# Designing a minibinder against a Ycf48/Hcf136-like protein

A glutamate stands out at this site: it is the only charged target residue that our starting binder touches, on a largely nonpolar surface. It belongs to the photosynthesis system II assembly factor Ycf48/Hcf136-like domain-containing protein from Anaerolineae.

Here is the target, possibly a single domain of that protein: MLSLAISPHFAGDGILLAGTEANGLFRSDDRGRTWTRLGQEVIAGAVNSILLSPQFPTSADVLAMTGDELFVSRDGGQTWSQWATELNLAEGLAAVAAPQGLAPGAPLLVGLLDGRVLYS

And here is our 84-residue starting minibinder: GPLSPEERRRFYAELRRIGEDYSRRVRRDVRNGRSQRAAKRRYNRELLALMRKYPGADPELLAAYQASQAFVPLAVIAERAASQ

The binder's second helix lies along the target's first few residues and reaches that glutamate, E21. Its third helix runs from the target's P8 loop to the strands around A95 and L109. All structures and binding effects here are computed, and only experiments could confirm them.

## Round 1: L62V

We begin on the binder's third helix, where L62 only grazes target I6. With valine there, the design is predicted to bind more tightly, and we keep it. V62 rests against I6, and binder L47 gains contact with target L4. The shorter, branched side chain probably lets the surfaces settle together.

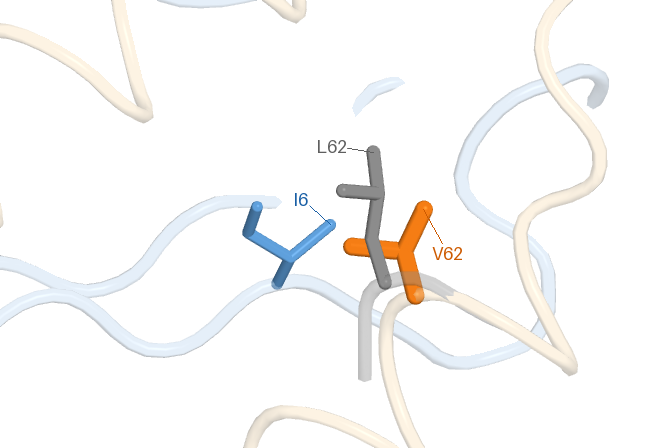
L62V beside target I6, with the old side chain in gray, the new one in orange and target residues in blue. These views use one predicted model apiece and draw its polar contacts as dashes; the text follows the consensus of the predictions, so the two can differ.

## Round 2: R37D and N44Q

On the second helix, binder R37 touches target L2 and forms a salt bridge with E21. Binder N44 hydrogen-bonds to the backbone of target M1 and L2 and lies against M1, S3 and L4. Substituting aspartate and glutamine is predicted to weaken binding greatly, and no reliable pose emerges. Charge reversal or an overlong amide could be responsible, but we cannot separate them.

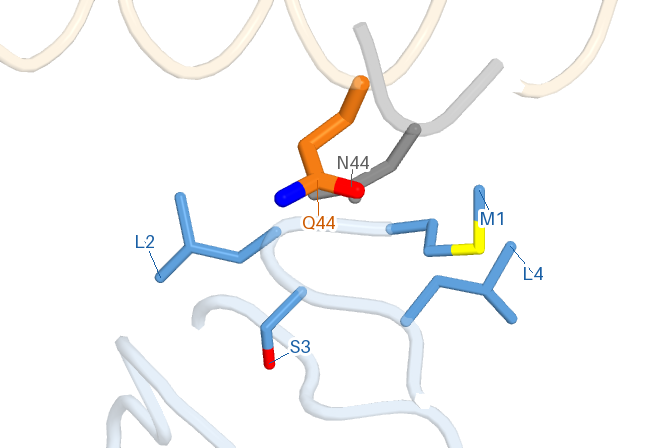
N44Q with target M1, L2, S3 and L4.

## Round 3: L74E

Binder L74, on the third helix, sits against target A95, A97, L109 and V110. Glutamate here is predicted to be very harmful. The binder can no longer be placed with confidence, plausibly because burying a charge on this nonpolar patch is costly.

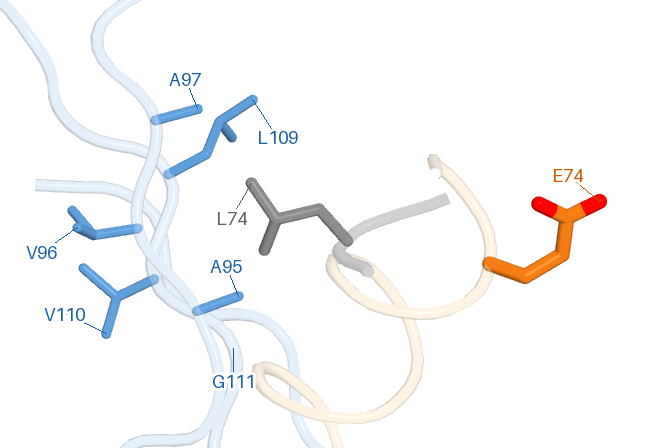
L74E laid onto the earlier design's pose, near target A95, A97, L109 and V110.

## Round 4: L47W

Now tryptophan replaces L47, which touches target L4 and I6 from the binder's second helix. The modelled interface deteriorates sharply. W47 hardly reaches L4, the binder shifts, and its N44 loses the hydrogen bond to target M1. The ring seems too bulky, and new contacts between binder D58 and target F10 and A11 do not compensate.

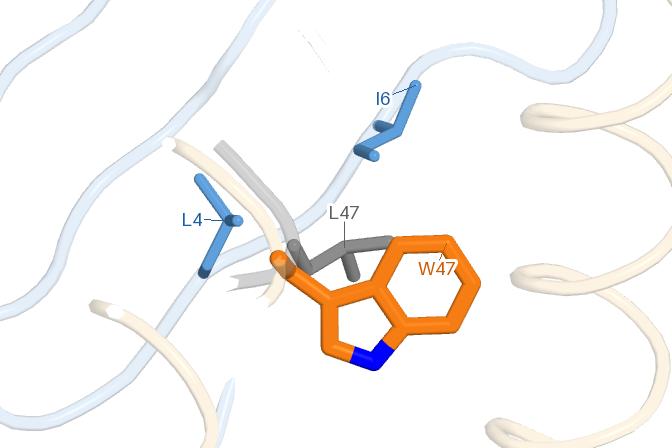
L47W with target L4 and I6.

## Round 5: L74K

Back at binder L74, on the patch around target A95 and L109, we try lysine. This design is predicted to bind much more weakly. K74 moves over to target G111, G115 and V117 and hydrogen-bonds to the backbone of L112, G115 and R116. Those bonds apparently cannot repay the loss of leucine's nonpolar packing.

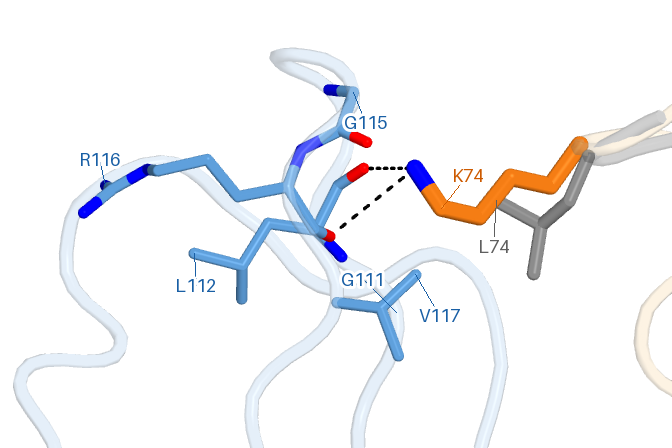
L74K near target G111, L112, G115, R116 and V117, with the old binder laid onto the new pose.

## Round 6: K40Q and L74Q

Glutamine replaces both L74, on its nonpolar patch, and K40, a second-helix binder residue that touches target L2 and hydrogen-bonds to the backbone of target N48. The pair is predicted to weaken binding. Q40 loses that bond and only brushes target M1 and L2, while Q74 turns toward target G111, G115 and V117, bonding to the L112 backbone. Either change could contribute.

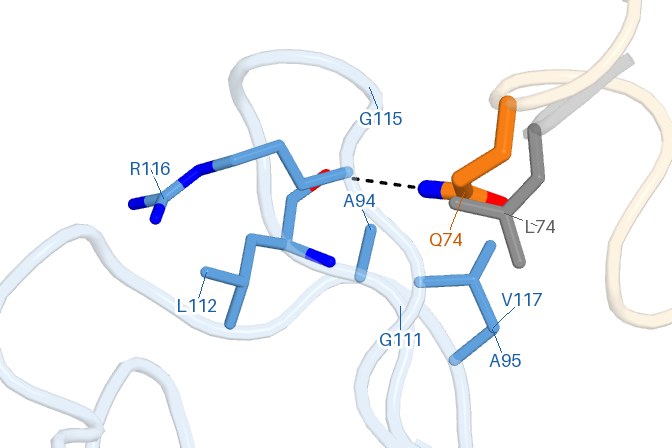
L74Q near target A95, G111, L112, G115 and V117, with the old binder laid onto the new pose.

## Round 7: P59V

Early in the third helix, binder P59 nestles against target P8, H9, F10 and A11. With valine, the modelled interface deteriorates. V59 keeps only F10, and binder R37 loses its salt bridge to target E21. Proline's compact ring probably fits this turn better.

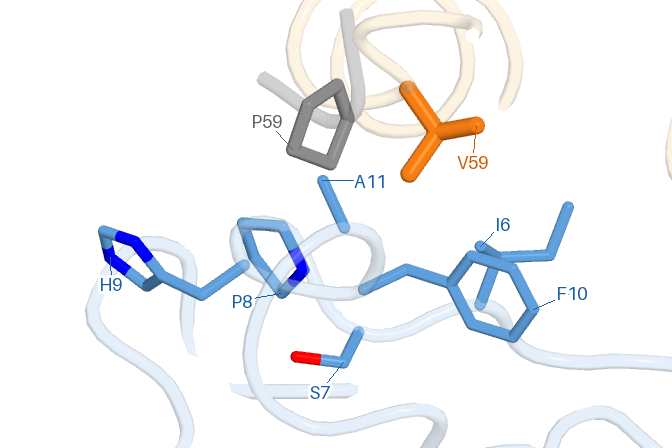
P59V with the target stretch from I6 to A11.

## Round 8: R41E and L48M

On the second helix, binder R41 forms a salt bridge with target E21, and binder L48 touches target M1. Changing them to glutamate and methionine is predicted to be very harmful. E41 now lies against target L2 and M48 against target L4 and L16, while binder N44 loses its hold on target L2 and S3. Repulsion from E21 is a likely cause, though methionine may share the blame.

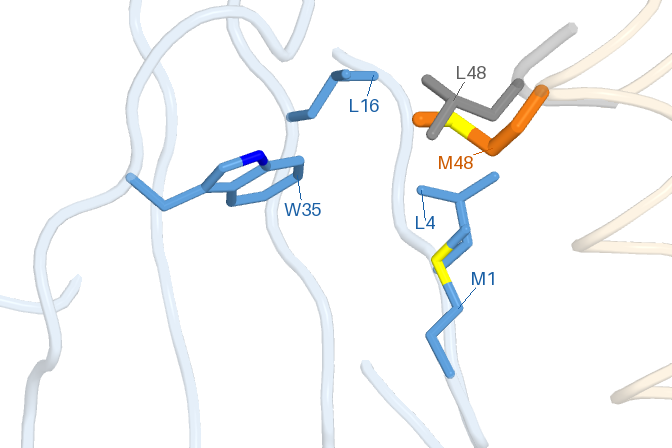
L48M with target M1, L4, L16 and W35.

## Round 9: R41A

What happens if binder R41, the partner of target E21, simply becomes alanine? The design is predicted to bind far more weakly. A41 just grazes target M1, and its position no longer supplies a salt bridge. This suggests that losing the arginine is costly even without introducing repulsion.

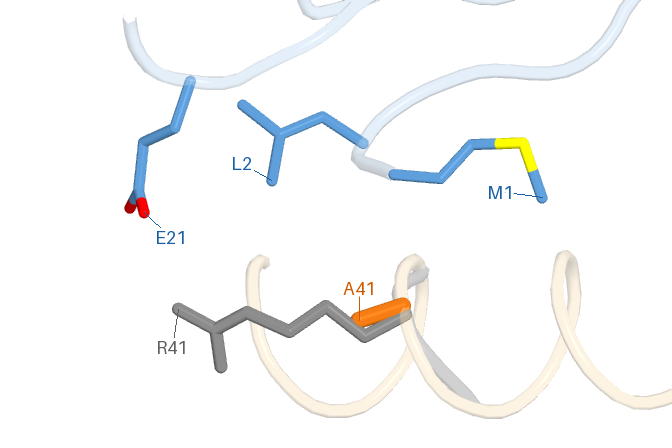
R41A with target M1, L2 and E21.

## Round 10: L74Q

This time glutamine at binder L74, which meets target A95, A97, L109 and V110, is the only substitution. It is predicted to be harmful, though less so than glutamate or lysine. Q74 moves to target A94, G111 and G115 and bonds to the G115 backbone, while binder I77 loses contact with G115. In this pose, the patch seems to prefer a nonpolar side chain and to tolerate charge least.

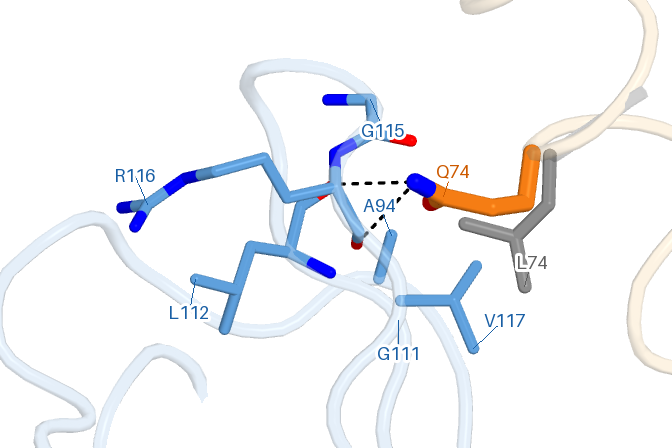
L74Q near target A94, G111 and G115, with the old binder laid onto the new pose.

## Round 11: K40F and E60T

Binder K40 contacts target L2 and the N48 backbone, while binder E60, on the third helix, makes a backbone-to-backbone hydrogen bond with target P8. With phenylalanine and threonine, the modelled interface deteriorates severely, leaving no trustworthy pose. Phenylalanine cannot make lysine's hydrogen bond, and threonine is a poorer helix former, so either might be responsible.

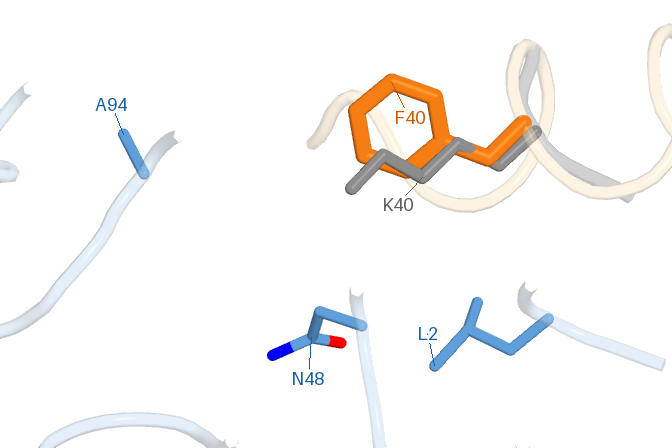
K40F with target L2, N48 and A94.

## Round 12: R41I and N44R

Next, isoleucine replaces binder R41, opposite target E21, and arginine replaces binder N44, which bonds to the backbone of target M1 and L2. Together they are predicted to weaken binding greatly. The binder's placement is uncertain. Losing R41 may be enough, judging by round 9, and a long arginine may also fit poorly in asparagine's place.

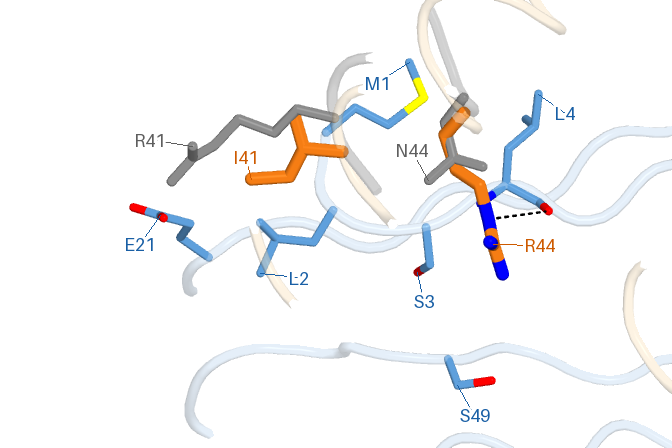
R41I and N44R with target M1, L2, S3, L4 and E21.

## Round 13: E60L

Binder E60, whose backbone bonds to that of target P8, now becomes leucine. The design is predicted to bind more weakly. L60 leans on P8, but the hydrogen bond disappears. A new side chain can apparently disturb a bond made only by backbone atoms, perhaps by nudging the helix.

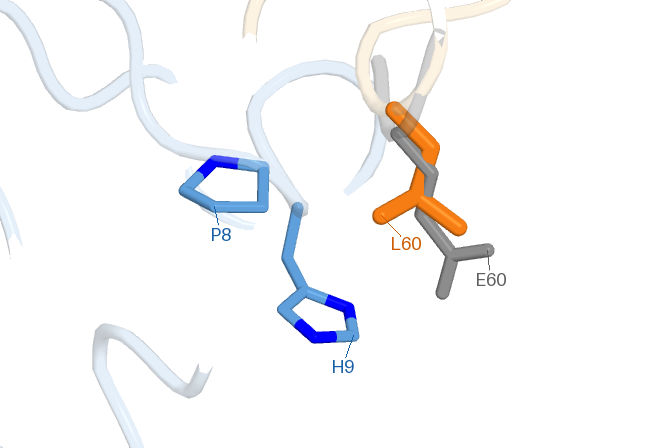
E60L with target P8 and H9.

## Round 14: Y65Q

The best design so far still carries only L62V. Its Y65, on the third helix, makes no consistent contact with the target. Glutamine there is predicted to be helpful, and we carry it forward. Q65 has no steady partner in this model either, and contact with target L4 passes from binder L47 to L48. The contacts do not explain the gain.

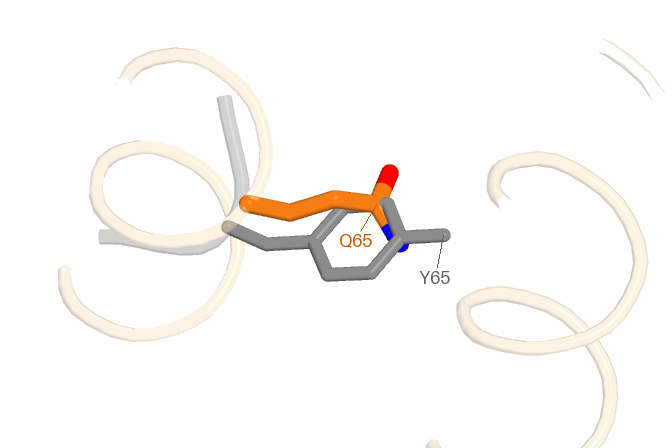
Y65Q, with no target residue close enough to be drawn.

## Round 15: K40V and F71W

Valine replaces binder K40, beside target L2 and N48, and tryptophan replaces binder F71, which covers target A97, P99 and L109 from the third helix. The result is predicted to bind much more weakly. W71 keeps the same partners, but V40 loses the N48 bond and scarcely reaches L2. Binder Q36, L48 and A70 also lose contacts. That makes valine the likelier cause, without clearing tryptophan.

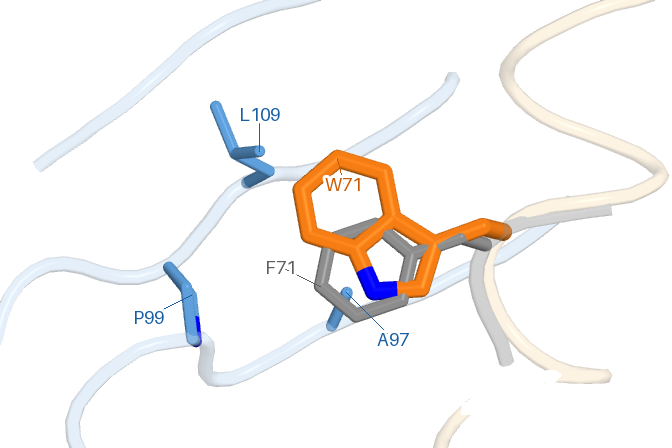
F71W with target A97, P99 and L109.

## Round 16: P73D and S83A

On the third helix, binder P73 rests on target A95, while binder S83 has no steady partner. Aspartate and alanine, respectively, are together predicted to strengthen binding, and both stay. The pose shifts, leaving D73 only skimming A95. Binder R52 gains a hydrogen bond to the backbone of target R31, V62 reaches target P8, and L47 takes target L4 back from L48. Binder Q36 and P59 give up target A94 and F10, respectively. Removing a mid-helix proline may relax the helix, and alanine also favors helices, so neither gets sole credit.

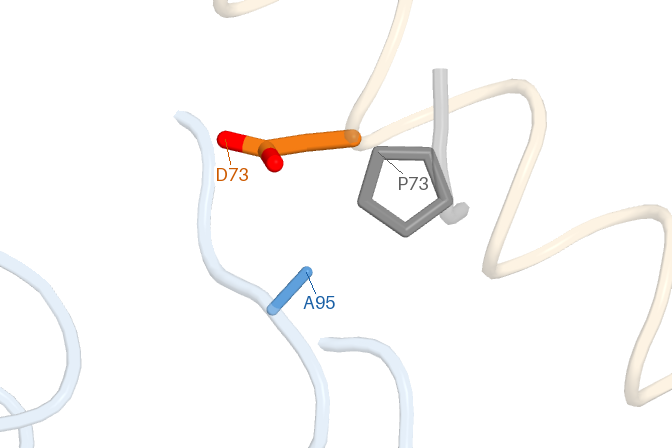
P73D with target A95.

## What this target wants

The overall best design carries L62V, Y65Q, P73D and S83A. It is predicted to bind far more tightly than the start, with a confidently modelled interface.

Here is its sequence: GPLSPEERRRFYAELRRIGEDYSRRVRRDVRNGRSQRAAKRRYNRELLALMRKYPGADPELVAAQQASQAFVDLAVIAERAAAQ

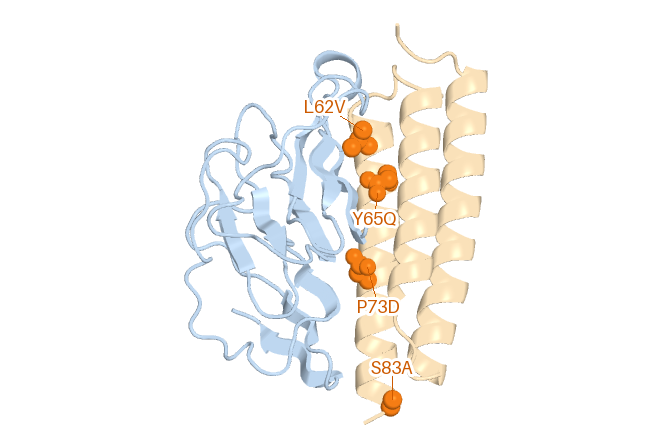
The final complex, with the target in pale blue, the binder in pale orange and side chains that differ from the start as orange spheres.

On the binder's second helix, the predictions favor arginines facing target E21, with the clearest evidence for R41. They favor leucine over bulky tryptophan at position 47, against target L4 and I6. They also support keeping R37, K40 and the backbone-bonding N44, although these change only in paired substitutions.

On the third helix, they favor compact nonpolar side chains, P59 and V62, around target I6 and P8. They prefer glutamate to leucine at 60, glutamine to tyrosine at 65, where it finally touches target I6, and the D73 and A83 pair. Leucine beats every polar replacement tried at 74, but that lesson comes from the earlier pose. In the final one, binder E60, F71 and L74 are no longer among the steady contacts, while I77, R80 and Q84 hold the target around A95 and L113.

Overall, the predictions favor snug nonpolar packing with positive charge beside the target's glutamate. They disfavor removing that charge, crowding the target's first strand, or trading nonpolar contact for extra hydrogen bonds.